# Varying a nanobody against a MIP18 family-like protein

How do you grip a surface where greasy side chains sit among hydroxyls, charges and exposed backbone? This site on a MIP18 family-like domain-containing protein from Pentapetalae asked a nanobody to cover nonpolar patches on its helices while finding partners for the polar groups around them. All structures and outcomes here were computed rather than measured, and real binding may differ.

Target sequence: MLFGSLKQDLLVFIFLTFLNHVRDIKDPEHPYSLEELKVITEDAIEVDDNSSYVRVTFTPTVEHCSMATVIGLCLRVKLMRSLPQRYKVDIRVAPGTHATESAVNKQLNDKERVAAALENPNLVDMVDECLAPSYA

Starting nanobody: EVQLVESGGGVVQPGGSLRLSCAASGFTYNPYIMYWYRQAAGIERELIANIFEGGDTDYVDSVKGRFTISRDNSENTMYLQMNSLRAEDTGLYYCATDLFRGRSVETVWGQGTLVTVSS

Folding the sequences together gives this model.
């Protein structure tokens, strides 16, 4: 029991650490966090610390592809800033939850595509606003 | 004022081809994503293809392999090459894009260009 409980507690701690990095990101269109809107949930975060790998699957509450991409970019930027540089970050739209999910997934998981998206002034401004709770 | 203007529609036989154009003007930046929609009489507009600023594309199954979307960012123009046209492709074809207004996004639409595939 104690060894099983310690193993489970360690997995929960690692998971909660990753969840804590992203839970307070603001939704781009609503005055609520991504967790409050169930854009992200506990069971949508997959961590393999031994491989330095994290996958976050999100369910967009927005219809426009640009805005779904903004949510995904917020997740990616926050994790890349918050995690050790060795971590590989994989951001996915939940299957069947958005009309252009495969196209958005491609944008979010190609470093050149992410860099290009963050050069678009409208996308970067939105990402900065969604992440800005740390600015006072 | 941002504006999208479609052209290239017309009447064709089944199995024929058309190339639609969408000229974008009034944007201070390249649109991140552009879309083609179509609307048959009495039906809602349906998305058929999209293209990102970086060139990536996606298509609905009903047009995949027959239609090709492309864009020329230096000319702010998007294209739709339609091959192997069928009667069910008849409709008004719109280009569209996402326009950011503060913390919201709205869709900007062109006026549409009519495609008629008659047997």
């Amino acid at each position: 029991m104690l060894f099983g409980s310690l193993k489970q507690d360690l997995l929960v701690f690692i998971f909660l650490t990753f969840l804590n990095h992203v839970r307070d990101i603001k939704d781009p269109e609503h005055p609520y966090s991504l967790e409050e809107l169930k854009v992200i949930t506990e069971d949508a975060i997959e961590v393999d610390d031994n491989s330095s790998y994290v996958r976050v699957t999100f369910t967009p509450t927005v219809e426009h592809c640009s805005m779904a991409t903004v949510i995904g970019l917020c997740l990616r930027v926050k994790l890349m800033r918050s995690l050790p540089q060795r971590y590989k970050v994989d951001i996915r739209v939940a299957p069947g939850t958005h009309a252009t999910e495969s196209a958005v997934n491609k944008q979010l998981n190609d470093k050149e595509r992410v860099a290009a998206a963050l050069e678009n002034p409208n996308l970067v401004d939105m990402v900065d606003e969604c992440l800005a709770p740390s600015y006072a | 004022e941002v504006q999208l203007v479609e052209s290239g529609g017309g009447v064709v036989q089944p199995g024929g081809s058309l190339r639609l154009s969408c000229a974008a003007s009034g944007f201070t930046y390249n649109p991140y994503i552009m879309y083609w929609y179509r609307q048959a009489a009495g039906i809602e507009r349906e998305l058929i293809a999209n293209i990102f600023e970086g060139g990536d594309t996606d298509y609905v199954d009903s047009v995949k392999g027959r239609f090709t979307i492309s864009r020329d960012n230096s000319e702010n123009t998007m294209y739709l090459q339609m091959n192997s046209l069928r009667a069910e492709d008849t409709g008004l074809y719109y280009c569209a894009t996402d326009l950011f207004r503060g913390r919201s996004v709205e869709t900007v639409w062109g006026q549409g260009t009519l495609v008629t595939v008659s047997s």

Numbering runs sequentially along each chain, with no antibody scheme. All three binding loops, CDR1, CDR2 and CDR3, touched the target. Each design added one script-chosen mutation to the best nanobody so far, the current lead, and was compared with it.

## D98I

Think of D98I as a predicted downgrade to binding. In CDR3, D98 had rested against target H64 and hydrogen-bonded to the side chain and backbone of target S66. Isoleucine, whose side chain cannot make those bonds, met target M67 and M126 in a shifted pose. The new nonpolar contacts apparently did not repay the lost polar ones.

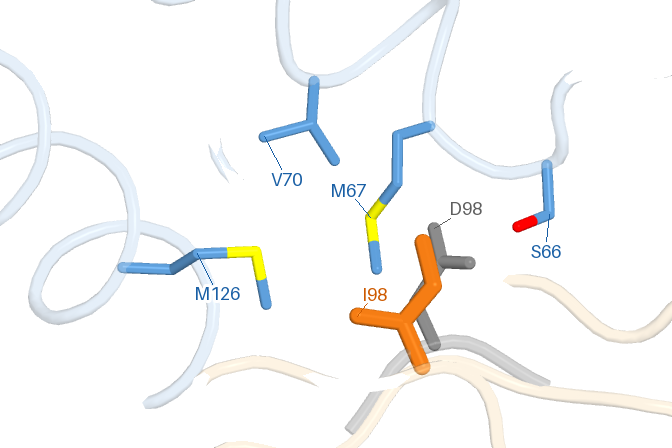
D98I near target S66, M67 and M126, with the old binder overlaid on the new pose (old side chain gray, new orange, target residues blue). These views use one predicted model apiece and draw its polar contacts as dashes; the text follows the consensus of the predictions, so the two can differ.

## V105W

When V105W was modeled, the complex was strongly destabilized. V105 in CDR3 had nestled against target H64 and M67, but with tryptophan the nanobody could not be placed reliably. The double ring was probably too bulky for that space.

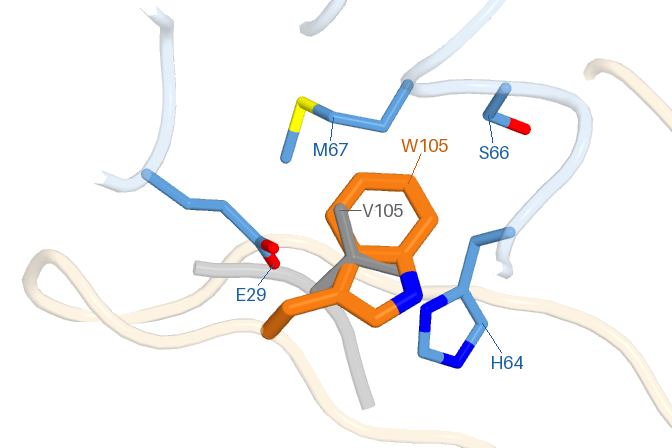
V105W overlaid on the earlier pose, near target E29, H64, S66 and M67.

## R103H

As a result of R103H, predicted affinity was essentially unchanged. R103 in CDR3 had bonded to the backbone of target D27 and P28 and formed a salt bridge with target E129. Histidine gave up the backbone bonds but touched and hydrogen-bonded to E129, which may have compensated, along with new CDR2 contacts. Arginine stayed.

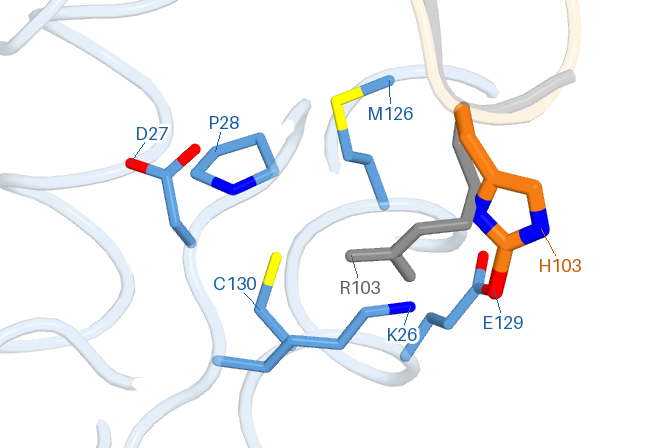
R103H beside target D27, P28 and E129.

## Y29F

Y29F counted as a large downgrade to predicted binding. In CDR1, Y29 had leaned on target N122 and hydrogen-bonded to it. Phenylalanine lacks only the hydroxyl, yet no dependable binding arrangement emerged. The contacts did not fully explain so large an effect.

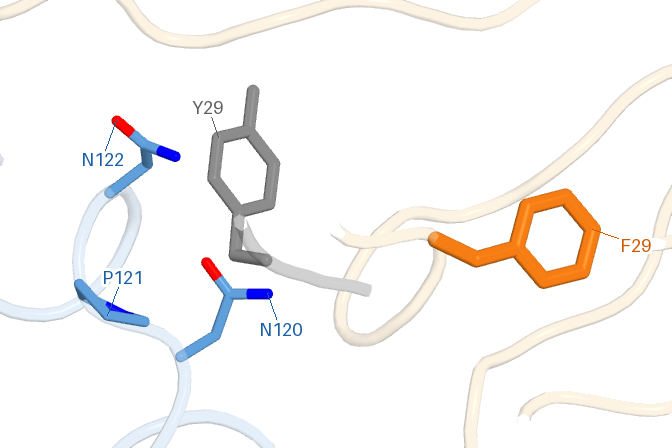
Y29F overlaid on the earlier pose, near target N120, P121 and N122.

## Y29R

When Y29R was modeled, the complex was stabilized, and this design became the current lead. Arginine left target N122 to lie against target N120 and P121, so tyrosine's hydrogen bond was dispensable. A long, flexible side chain with a polar tip may suit this start of a helix. Elsewhere, binder N50 gained a bond to target T100, while binder Y32 lost some contacts.

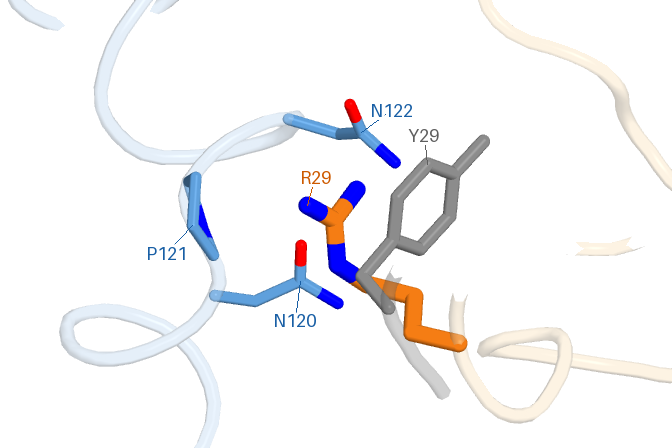
Y29R beside target N120, P121 and N122.

## D98A

As a result of D98A, much of the predicted affinity was lost. Aspartate's hydrogen bond to target S66 disappeared, alanine touched target M67 instead, and the nanobody shifted, taking its I33 and Y35 off target C65. Both a small and a larger nonpolar residue had now moved the pose, suggesting that aspartate's polar contact held it in register.

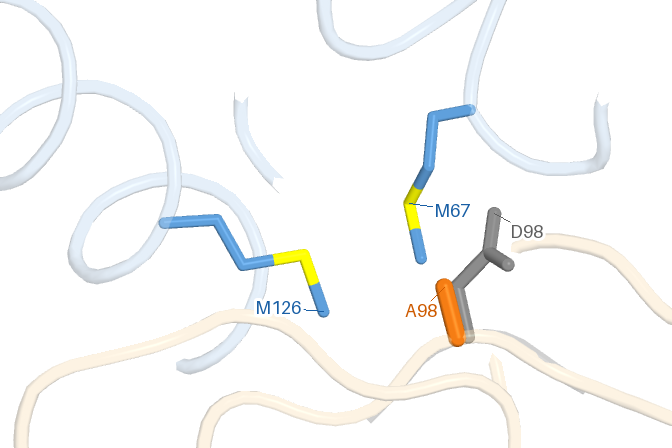
D98A near target M67 and M126, with the old binder overlaid on the new pose.

## S104Y

Think of S104Y as a neutral mutation for predicted binding. Serine at this CDR3 position had rested against target E29, and tyrosine did the same. The ring found no additional partner and was not carried forward.

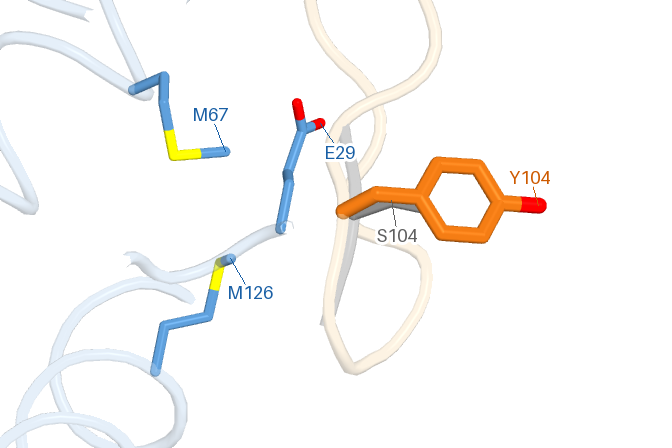
S104Y near target E29, M67 and M126.

## S104N

When S104N was modeled, the complex was largely unaffected. Asparagine kept no consistent contact with the target, and the backbone bond from binder V105 to target E29 also went. Serine stayed, though its own contact with E29 seemed to matter little.

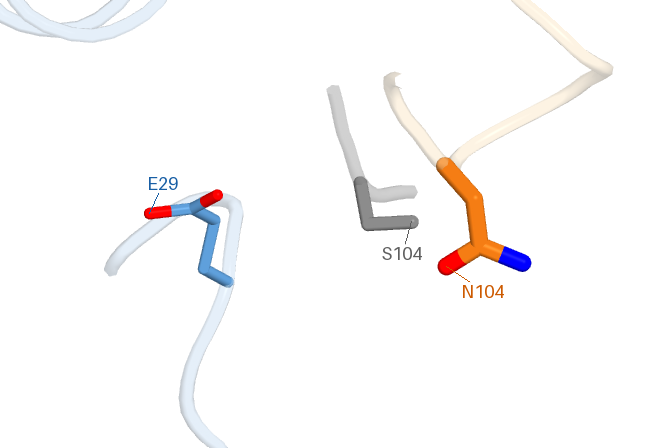
S104N near target E29.

## D58H

With D58H, predicted affinity fell sharply. In CDR2, D58 had sat against target T100 and A103 and bonded to the backbone of target S102 and A103. Histidine kept only the packing against A103, and binder L47 and N50 lost hold of T100. Backbone NH groups near the start of a helix welcome a carboxylate, which histidine probably could not imitate.

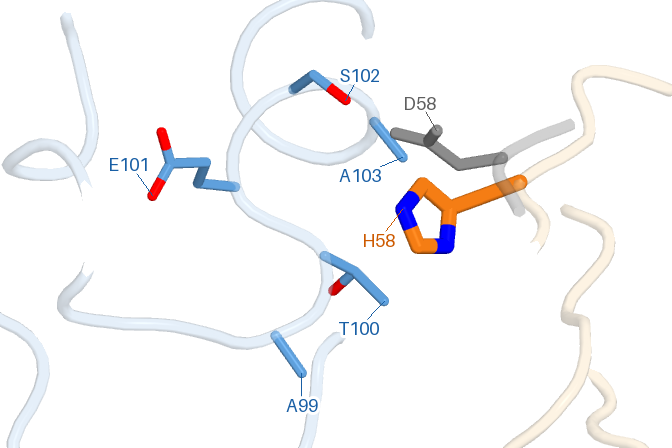
D58H beside target T100, S102 and A103.

## G102R

G102R amounted to a predicted upgrade and joined Y29R in the current lead. Glycine in CDR3 had only grazed target M126, whereas arginine reached target E129. A positive side chain plausibly suited this acidic neighborhood, although no salt bridge appeared. Binder Y35 and D98 also gained hydrogen bonds to target S66 and H64, respectively.

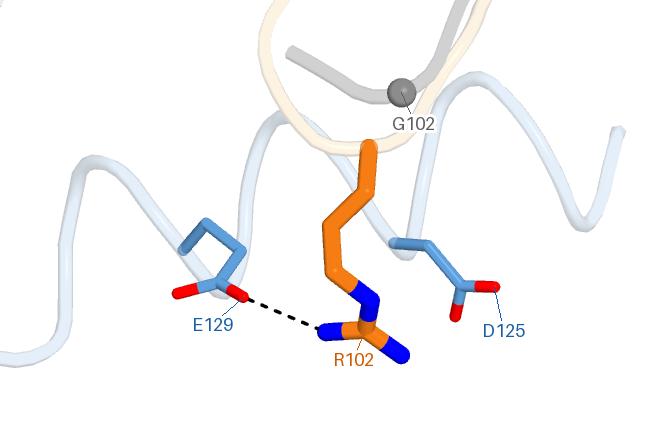
G102R near target D125 and E129.

## V105I

When V105I was modeled, the complex became more stable, and the mutation was carried forward. Isoleucine preserved valine's backbone bond to target E29 and its contacts with target M67 and M126, while also reaching target S66. Nearby, binder R103 picked up bonds to the backbone of target D27, P28 and H30. One extra carbon seemed to fill a space that tryptophan had overwhelmed.

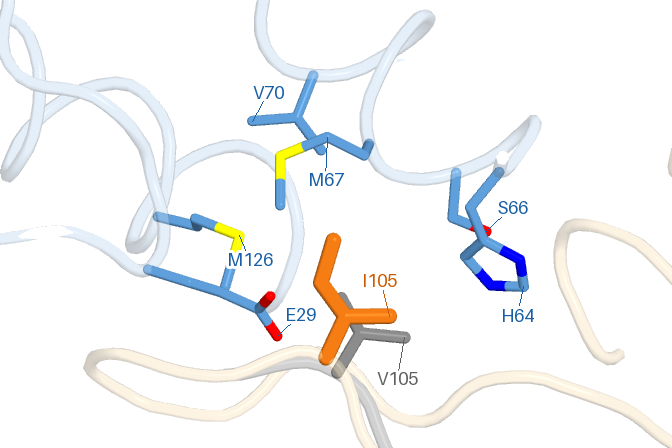
V105I among target E29, S66, M67 and M126.

## G54N

As a result of G54N, a great deal of predicted affinity was lost. Glycine in CDR2 had just brushed target R113. Asparagine added a hydrogen bond to target Q107, but binder Y35 lost target H64 and S66, and binder F52 lost target V104. The loop may have needed glycine's small size or backbone freedom more than a new bond.

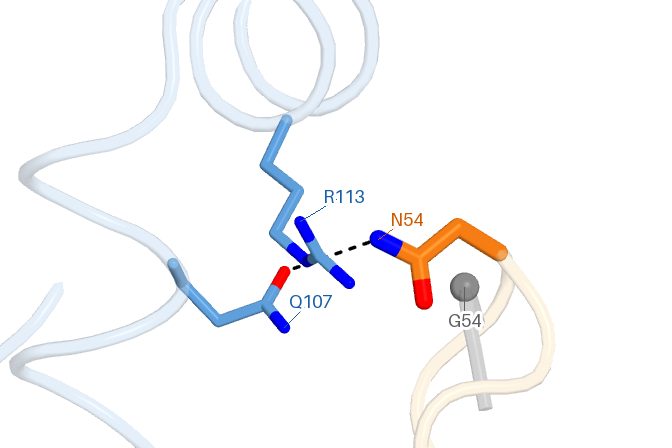
G54N near target Q107 and R113.

## F100M

Think of F100M as a major predicted downgrade. F100 in CDR3 had fitted among target S66, V70, N122 and L123. Methionine kept all but V70, while the bonds from binder Y35 to target S66 and binder D98 to target H64 vanished. Being nonpolar was apparently insufficient without the ring's rigid, flat shape.

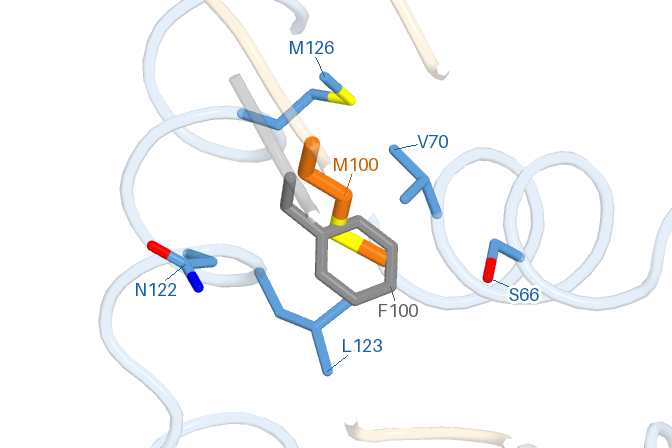
F100M among target S66, V70, N122 and L123.

## D98Y

When D98Y was modeled, the complex was severely destabilized. In the current lead, D98 had hydrogen-bonded to target H64 and S66, whereas the tyrosine variant found no convincing placement. Tyrosine can form hydrogen bonds too, but its hydroxyl sits beyond a large ring, probably too far out to substitute for a compact carboxylate.

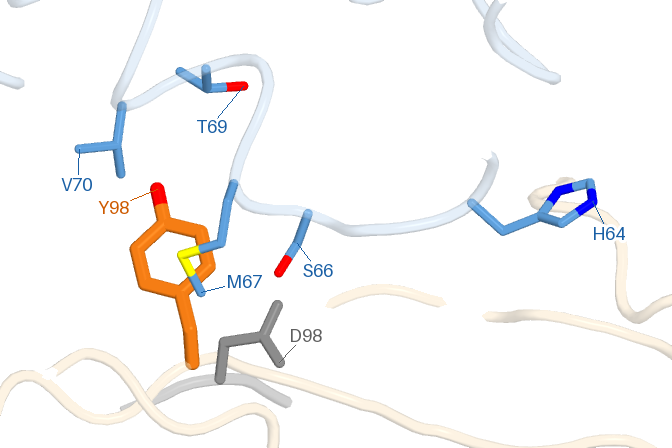
D98Y overlaid on the earlier pose, near target H64, S66 and M67.

## F100E

F100E cost much of the predicted affinity and left the nanobody's position uncertain. It put a negative charge where phenylalanine had covered target V70 and L123. Burying a carboxylate against hydrocarbon is expensive, which likely compounded the loss of the ring.

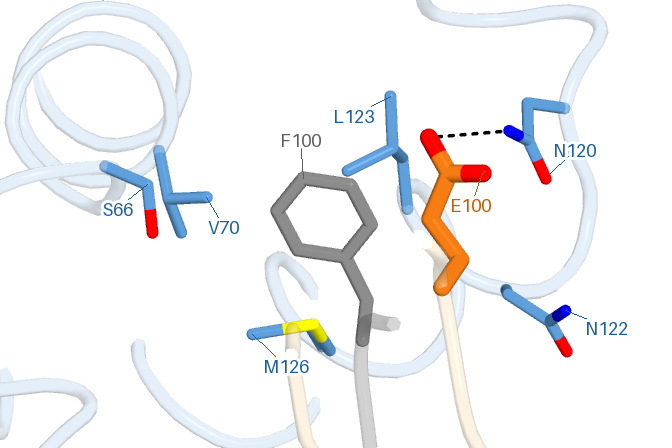
F100E overlaid on the earlier pose, near target V70, N122 and L123.

## R103P

R103P was a steep downgrade to predicted binding. Arginine had bonded to the backbone of target D27, P28 and H30 and lain against target E129, while proline scarcely reached P28. Unlike the histidine tolerated earlier, proline cannot donate a hydrogen bond, and it may also have constrained CDR3 unfavorably.

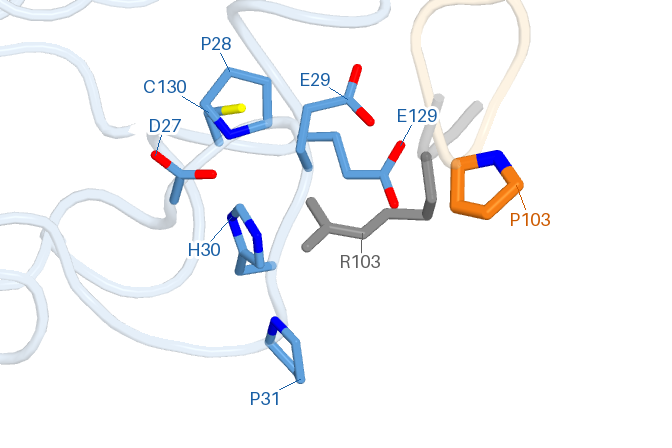
R103P near target D27, P28, H30 and E129.

## Y59L

When Y59L was modeled, the complex was about as stable as before, and tyrosine stayed. Y59 in CDR2 had only skimmed target T100, and leucine made no lasting contact, so there was probably little to lose.

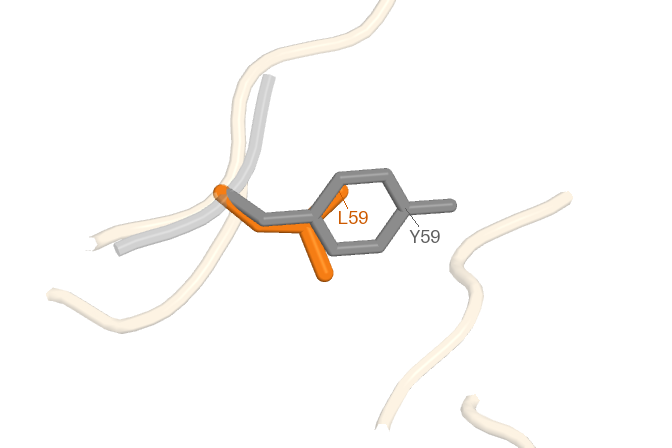
Y59L, with no target residue close enough to be drawn.

## Y29R/G102R/V105I together

The best design overall carried Y29R/G102R/V105I. Its predicted binding was far better than the starting nanobody's, and its interface was modeled with confidence.

Final nanobody: EVQLVESGGGVVQPGGSLRLSCAASGFTRNPYIMYWYRQAAGIERELIANIFEGGDTDYVDSVKGRFTISRDNSENTMYLQMNSLRAEDTGLYYCATDLFRRRSIETVWGQGTLVTVSS

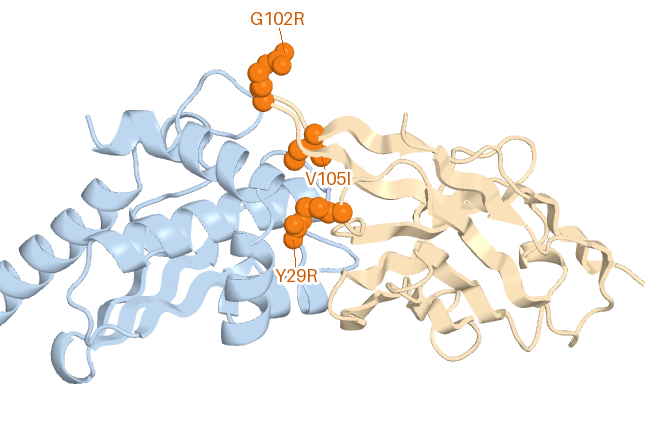
The final complex, with the target pale blue, the nanobody pale orange and the Y29R/G102R/V105I side chains as orange spheres.

## What this target wants from a binder

The predictions favored short acidic side chains at the polar anchors: binder D98 against target H64 and S66, and binder D58 against the backbone of target S102 and A103. The nonpolar patches rewarded a close fit, with an aromatic F100 against target V70 and L123 and a medium, branched I105 against target M67 and M126. Binder Y32, Y35, F52 and D56 also lined the interface, but were never varied.

Around those anchors, arginine was preferred at binder positions 29 and 102, although R102 was not among the final design's steady contacts, so its benefit may have been indirect. Position 103 accepted either hydrogen-bond donor tried, arginine or histidine, and position 54 did better as glycine. Positions 59 and 104 tolerated the changes tested.

The computed results argued against replacing either anchoring aspartate, trading away the ring at 100, or placing tryptophan at 105, proline at 103, asparagine at 54 or phenylalanine at 29. A new contact was worth little when it came at the expense of the interface's central ones.